The surface covered by this nanobody, on a helix-turn-helix domain protein from Deinococcus, combined an exposed strand edge with a leucine-rich helical patch and neighboring loops. All structures and binding outcomes here were predicted by computation, not measured.

Target sequence: MDLDQKLRQQLRAEMARQGVTQAELARRLGVQAPTVAQVVTGRRGHIPRSLVQILDELGLTLTVCPKDEQP

Starting nanobody: QVQLQESGGGLVAAGGSLRLSCAASGNIDSIDITGWYRQAPGKERELVASITSGGFTNYADSVKGRFTISRDNAKNTVYLAMASLKPEDTAVYYCAAGYLRISRRGPFSPEAWAYWGQGTQVTVSS

Folding the sequences together gives this model.
Amino acid sequence: MDLDQKLRQQLRAEMARQGVTQAELARRLGVQAPTVAQVVTGRRGHIPRSLVQILDELGLTLTVCPKDEQP
Amino acid sequence: QVQLQESGGGLVAAGGSLRLSCAASGNIDSIDITGWYRQAPGKERELVASITSGGFTNYADSVKGRFTISRDNAKNTVYLAMASLKPEDTAVYYCAAGYLRISRRGPFSPEAWAYWGQGTQVTVSS
Repeated sequence: MDLDQKLRQQLRAEMARQGVTQAELARRLGVQAPTVAQVVTGRRGHIPRSLVQILDELGLTLTVCPKDEQP
Repeated sequence: QVQLQESGGGLVAAGGSLRLSCAASGNIDSIDITGWYRQAPGKERELVASITSGGFTNYADSVKGRFTISRDNAKNTVYLAMASLKPEDTAVYYCAAGYLRISRRGPFSPEAWAYWGQGTQVTVSS
């Protein structure tokens, strides 16, 4: 599984756990809902700044870990 | 297992350039991120630059505009191109590799990286 797919799966799981929708994220960040959807679905080929902003809004961050953990 | 081997260190005059290489071998397909750390005598290791498997880069403020991290997927090698070198850049440079995940907490720390190289000395003379 490539890095983009792995991180997007984890993001979707965290959004579900927190009960936060894509529409709510778009509202909080002042962006259009399709912009959030593109990040959440992993349709971009890299880690864009908008992903970092979404993670920060959810109280999350990217971190390095010593084991390859898959959801 | 992943093995990392640094090369390209040496002695260089201030204002000069060097390119460090970090060649990776073993089970490398799952590696998410590669980084360069440096450790000067009497100091803690500090992250200098990192690059994800997708090409996203990050740099310490002290090296922005002077250092460039890049990768060559065909050679499984990550490079650190160092320009405009200063005596303060003198250190042992270490390559590190690991995995990324989303977490509710915690900044990066050296203990979080799964694999480390042995280090290569860079000495910048004044």

The nanobody's CDR3 loop ran along the target strand, pairing backbones with target Thr61, Thr63 and Cys65, while CDR1 and CDR2 touched target Leu3. Each design was built on the template, the best nanobody so far, and mutated residues always belong to the binder. Numbering is sequential along each chain, not by an antibody scheme.

## Design 1: CDR1 and CDR3

With arginine in place of Asp32, asparagine in place of Arg101, and leucine in place of both Ile102 and Ser103, the design scored below the template. Asp32 had formed a salt bridge with target Lys6, which arginine might repel. The new complex could not be modeled reliably, so the cause remained open.

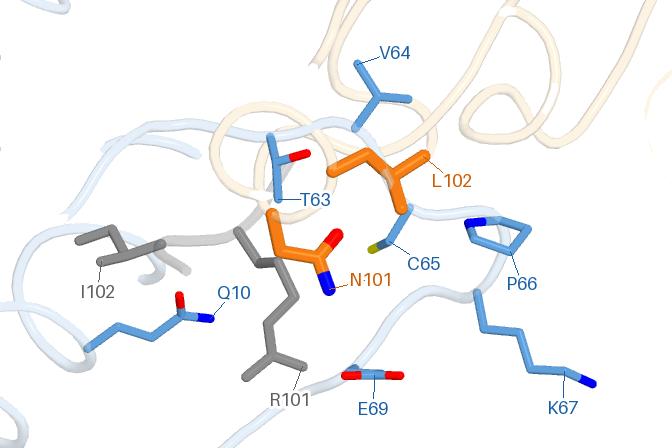
Asn101 and Leu102 (orange) overlaid on the old side chains (gray), near target Gln10, Thr63 and Cys65 (blue). In every panel, a dashed line is a polar contact in that particular model; the description keeps to bonds found in a majority of the models.

## Design 2: Positions 56, 102, 103 and 108

Arginine in place of Phe56, leucine in place of Ile102, threonine in place of Ser103 and aspartate in place of Phe108 weakened predicted binding. The phenylalanines had rested against target Ile47 and Val64, respectively. Charged groups may suit those greasy partners poorly, though the new pose was uncertain.

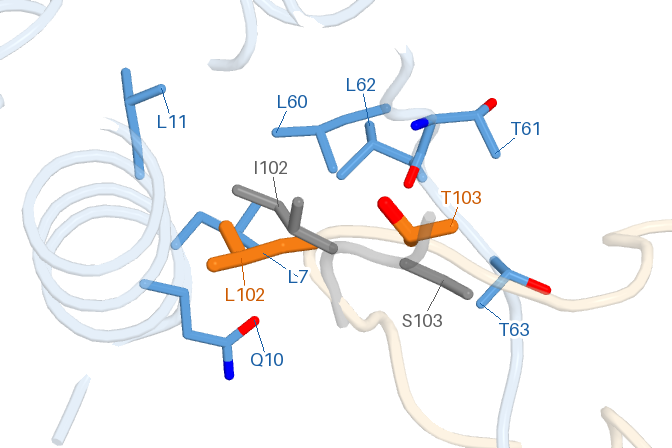
Leu102 and Thr103 in the template's pose, near target Leu7, Leu60 and Thr61.

## Design 3: CDR2 and CDR3

This design had arginine in place of Phe56, lysine in place of Asn58, leucine in place of Ile102 and glutamine in place of Phe108, and it scored below the template. Asn58 had no consistent partner, while the others had made nonpolar contacts. Without a dependable model, no single mutation could be blamed.

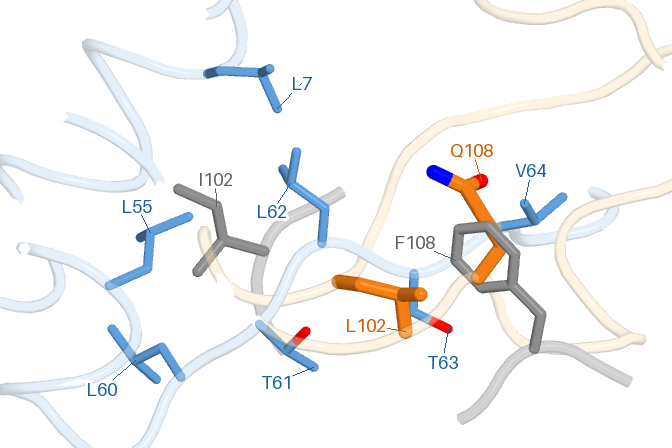
Leu102 and Gln108 overlaid near target Leu55, Leu60 and Val64.

## Design 4: Positions 100 and 102

Glutamine in place of Leu100 and serine in place of Ile102 gave weaker predicted binding. Leu100 had touched target Leu3 and Val64, and Ile102 had nestled among target Leu7, Leu11, Leu55 and Leu60. The new contacts were unresolved, but polar side chains probably covered this hydrophobic surface less well.

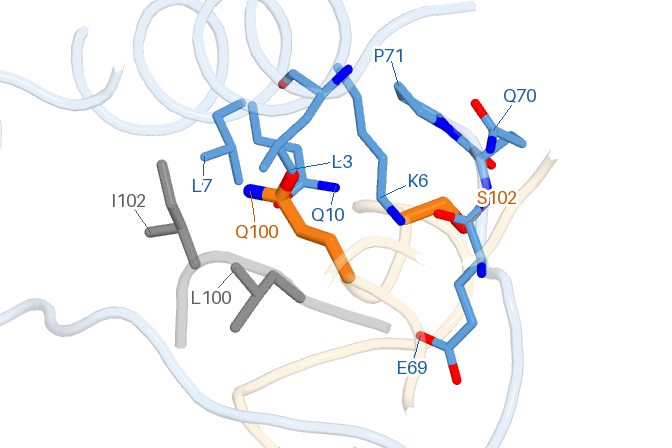
Gln100 and Ser102 superimposed near target Leu3, Leu7 and Gln10.

## Design 5: Position 56

Glycine in place of Phe56 left predicted binding about the same, and the template was kept. Although the pose was uncertain, removing the whole side chain at so little cost suggested that its contact with target Ile47 was dispensable.

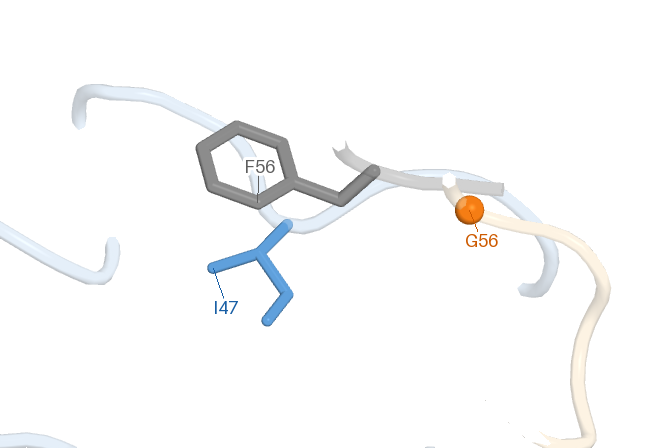
Glycine in place of Phe56, beside target Ile47.

## Design 6: Positions 56, 99, 101 and 102

Carrying arginine in place of both Phe56 and Tyr99, tyrosine in place of Arg101 and leucine in place of Ile102, the design scored below the template. Tyr99 had lain along target Cys65 through Asp68, and Arg101 had paired backbones with target Thr63. The mutations may have disturbed this strand pairing, but no reliable structure showed it.

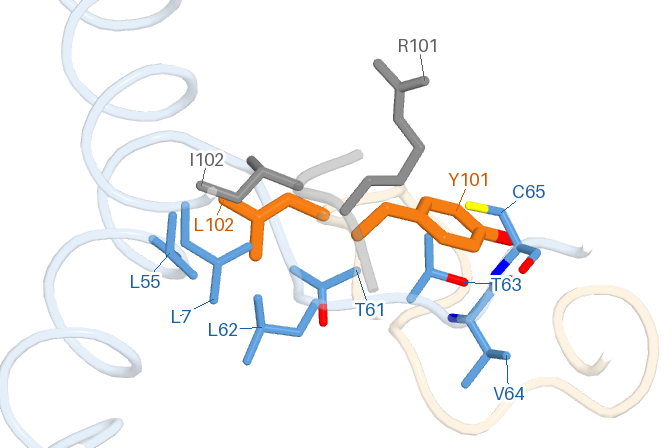
Tyr101 and Leu102 overlaid near target Leu7, Thr63 and Cys65.

## Design 7: Position 32

Tyrosine in place of Asp32, on its own, weakened predicted binding. The aspartate had sat near a like charge, target Asp68, but also formed the salt bridge with target Lys6. Losing that attraction or adding a bulky ring could explain the drop, though the tyrosine's placement was unclear.

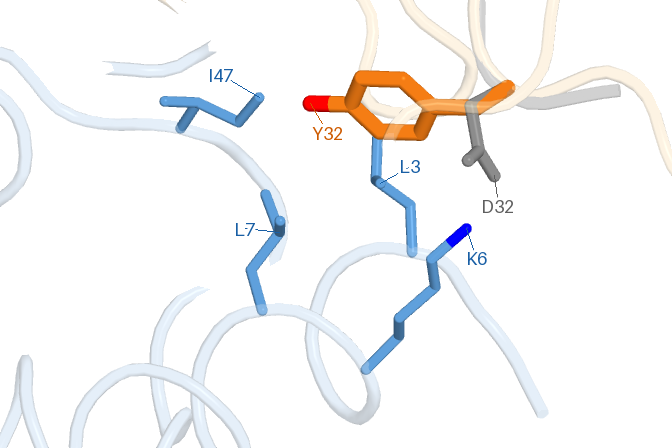
Tyr32 in the template's pose, near target Leu3 and Lys6.

## Design 8: Positions 32, 99, 102 and 104

Asparagine in place of Asp32, arginine in place of Tyr99, leucine in place of Ile102 and tyrosine in place of Arg104 together scored below the template. The design lacked the charges that had paired with target Lys6 and Glu14. It yielded no trustworthy pose, and charge effects could not be separated from packing effects.

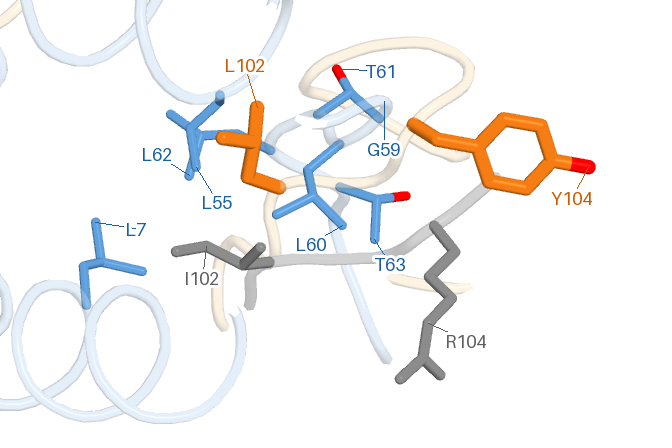
Leu102 and Tyr104 superimposed near target Leu55, Gly59 and Leu60.

## Design 9: Position 104

With threonine in place of Arg104, the design scored about level with the template and was not adopted. Arginine had bridged to target Glu14 while lying close to target Arg17. Attraction and repulsion may have roughly canceled, although threonine's own contacts were uncertain.

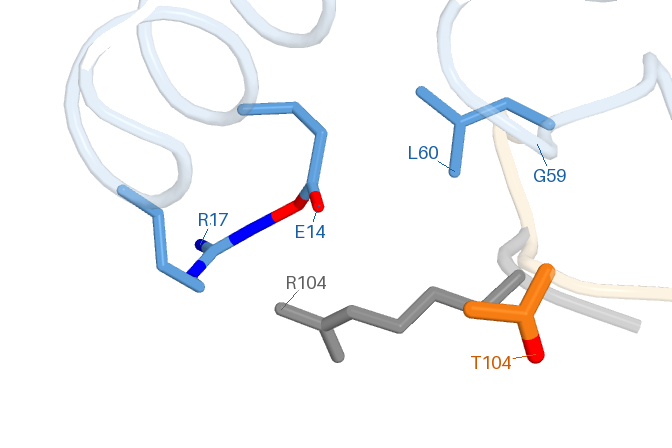
Threonine in place of Arg104, with target Glu14, Arg17 and Leu60.

## Design 10: Positions 56, 103, 112 and 114

Serine in place of Phe56, tyrosine in place of Ser103, lysine in place of Ala112 and arginine in place of Ala114 made predicted binding weaker. The small CDR3 residues had fitted against target Thr63, Val64 and Pro66. Larger ones may have crowded the strand, but the model was too uncertain to tell.

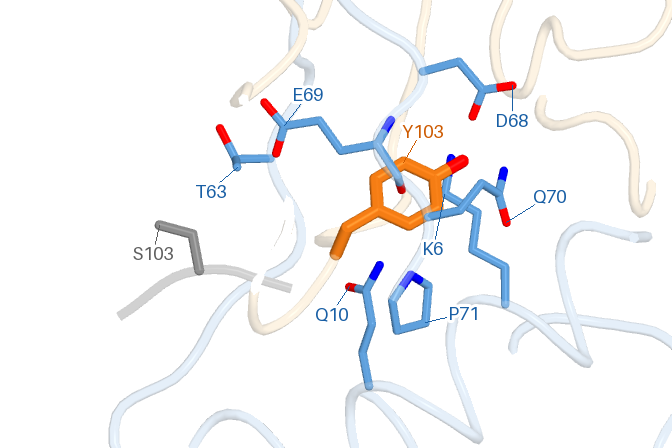
Tyr103 overlaid near target Gln10, Thr63 and Gln70.

## Design 11: Along CDR3

Histidine in place of Arg101, valine in place of Ile102, glycine in place of Arg105 and serine in place of Ala112 made predicted binding stronger. This design became the template.

His101 kept the backbone pairing with target Thr63, reached target Lys6 and Gln70, and added hydrogen bonds to target Gln10 and the backbone of target Lys67 and Glu69. A compact, mostly neutral ring plausibly suited this polar niche beside a lysine better than arginine did. Val102 still touched target Leu55 and Leu60, but no longer target Leu7 or Leu11. Contacts at Gly105 and Ser112 were unchanged, while binder Arg104 lost its salt bridge. Histidine's share of the gain was not isolated.

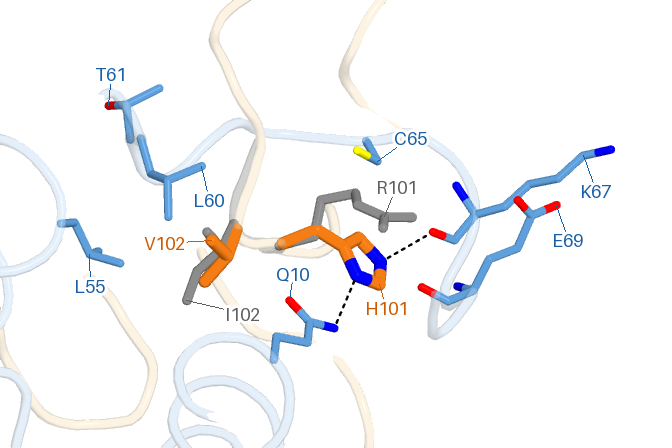
His101 and Val102 with target Gln10, Leu55, Leu60 and Glu69.

## Design 12: Positions 98, 103, 104 and 112

A design with asparagine in place of Gly98, alanine in place of Ser103, histidine in place of Arg104 and aspartate in place of Ser112 scored far below the template. Gly98 had grazed target Val64, and Ser112 had leaned on it. Extra bulk or charge there may have been costly, though no clear pose emerged.

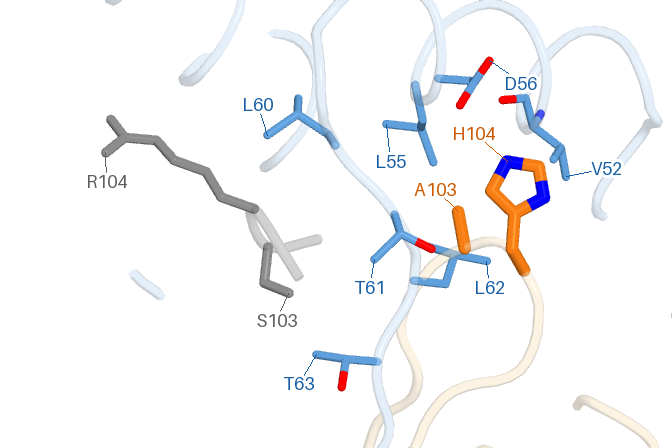
Ala103 and His104 superimposed near target Leu55, Leu60 and Thr61.

## Design 13: The return of the CDR3 loop

With tyrosine in place of Pro107, leucine in place of Phe108, lysine in place of Ser112 and tyrosine in place of Trp113, predicted binding was far weaker. Phe108, Ser112 and Trp113 had all gathered around target Val64. Reshaping them together probably spoiled that fit, but the new arrangement was unresolved.

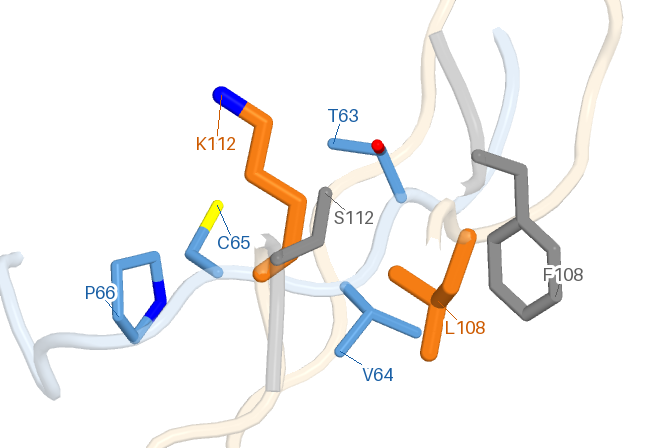
Leu108 and Lys112 overlaid near target Val64 and Pro66.

## Design 14: Positions 32 and 103

Glutamine in place of Asp32 and glycine in place of Ser103 put the design far below the template. Glutamine could not preserve the salt bridge with target Lys6, and flexible glycine may have loosened the backbone pairing with target Thr61. No dependable structure was available to distinguish these explanations.

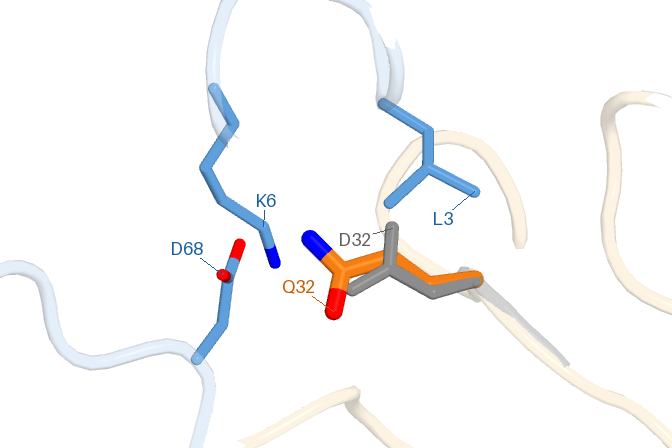
Gln32 in the template's pose, near target Leu3, Lys6 and Asp68.

## Design 15: Position 107

Glycine in place of Pro107 scored above the template and was carried forward. Proline had made no lasting contact, whereas the glycine backbone hydrogen-bonded to target Thr63 and to the backbone of target Val64. Proline has no amide hydrogen and restricts the chain, so glycine likely freed the loop to meet the strand. Elsewhere, the backbone of binder Val102 gained a hydrogen bond to target Gln70.

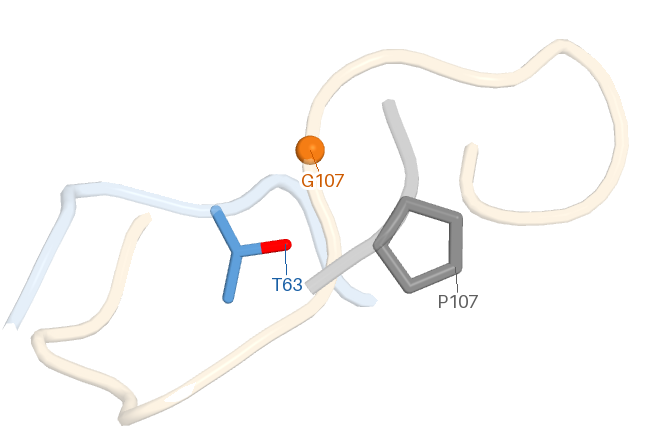
Glycine in place of Pro107 near target Thr63, with the old binder laid onto the new pose.

## Design 16: The CDR3 strand

Arginine in place of both Tyr99 and His101, leucine in place of Val102 and threonine in place of Ser103 left predicted binding far weaker. These positions had held the target strand, and His101 had also bonded to target Gln10, Asp68 and Glu69. Long, positive side chains perhaps disrupted that network, although their placement was uncertain.

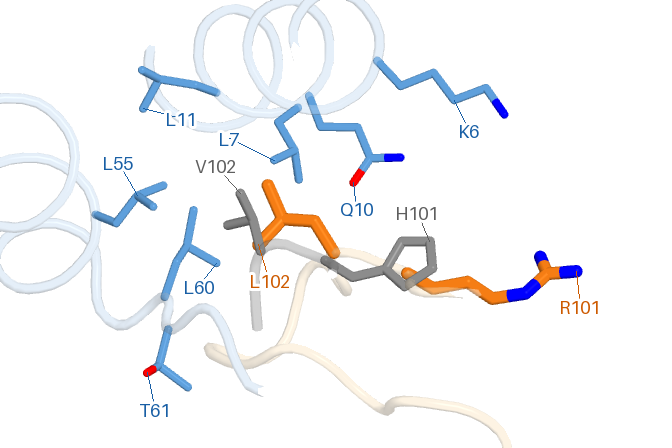
Arg101 and Leu102 with target Lys6, Gln10 and Leu55.

## Design 17: Within CDR2

Threonine in place of Gly54 and serine in place of Phe56 strengthened predicted binding, giving a new template. Gly54 had only brushed target Gly45, but Thr54 lay against target Asp4 and His46 and hydrogen-bonded to both, reaching the histidine through its own backbone. Ser56 kept contact with target Ile47 and added a hydrogen bond to that residue's backbone. Small hydroxyl side chains seemed to suit this polar rim, though neither mutation was tested alone.

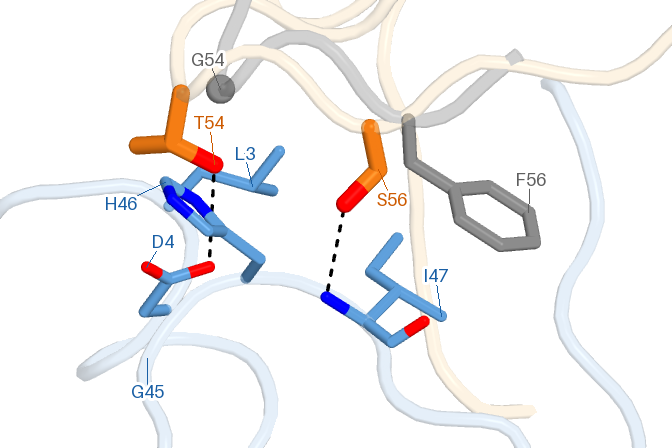
Thr54 and Ser56 with target Asp4, His46 and Ile47.

## Design 18: Positions 55, 56, 98 and 101

Combining serine in place of Gly55, leucine in place of Ser56, lysine in place of Gly98 and tyrosine in place of His101 produced a design that scored far below the template. Leucine lacked serine's hydroxyl beside target Ile47, and tyrosine may not have fitted histidine's niche by target Gln10 and Glu69. The modeling left the new contacts unknown.

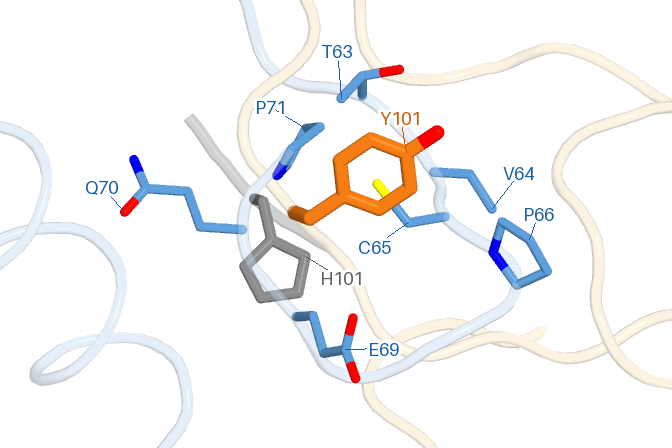
Tyr101 overlaid near target Cys65, Glu69 and Gln70.

## What this target wants

Design 17 was the best overall, scoring far above the starting nanobody with a confidently modeled interface. It carried Thr54, Ser56, His101, Val102, Gly105, Gly107 and Ser112.

Final nanobody: QVQLQESGGGLVAAGGSLRLSCAASGNIDSIDITGWYRQAPGKERELVASITSTGSTNYADSVKGRFTISRDNAKNTVYLAMASLKPEDTAVYYCAAGYLHVSRGGGFSPESWAYWGQGTQVTVSS

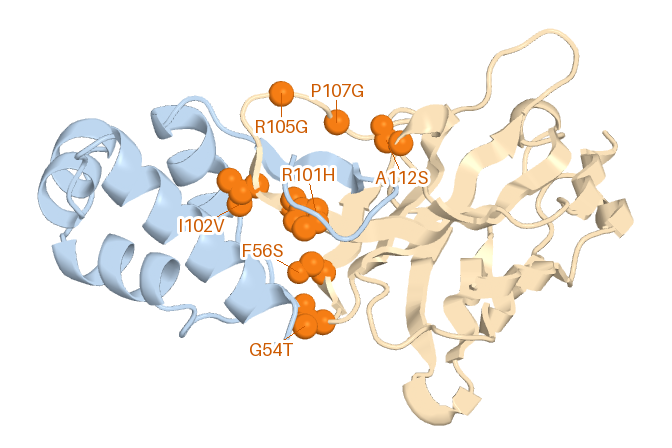
The final complex, with the target pale blue, the nanobody pale orange and the mutated side chains as orange spheres.

The predictions favored a CDR3 that paired backbones with the target strand through binder positions 99, 101 and 103, helped by glycine at 107, the only gain traced to a single mutation. Around that pairing, the best design kept aromatic Tyr99, Phe108 and Trp113, hydrophobic Leu100, and a branched nonpolar residue at 102 against the target's leucines. At the polar edges, the predictions favored binder Asp32 opposite target Lys6, histidine at 101, and small hydroxyl side chains at 54 and 56.

They disfavored designs that replaced binder Asp32, made positions 100 and 102 polar, or put bulky or charged residues at 98, 103, 112 or 114. Every design with leucine at 102 also scored below its template. Apart from tyrosine at 32, however, these cautions all came from combined mutations, so they apply less firmly to any one position.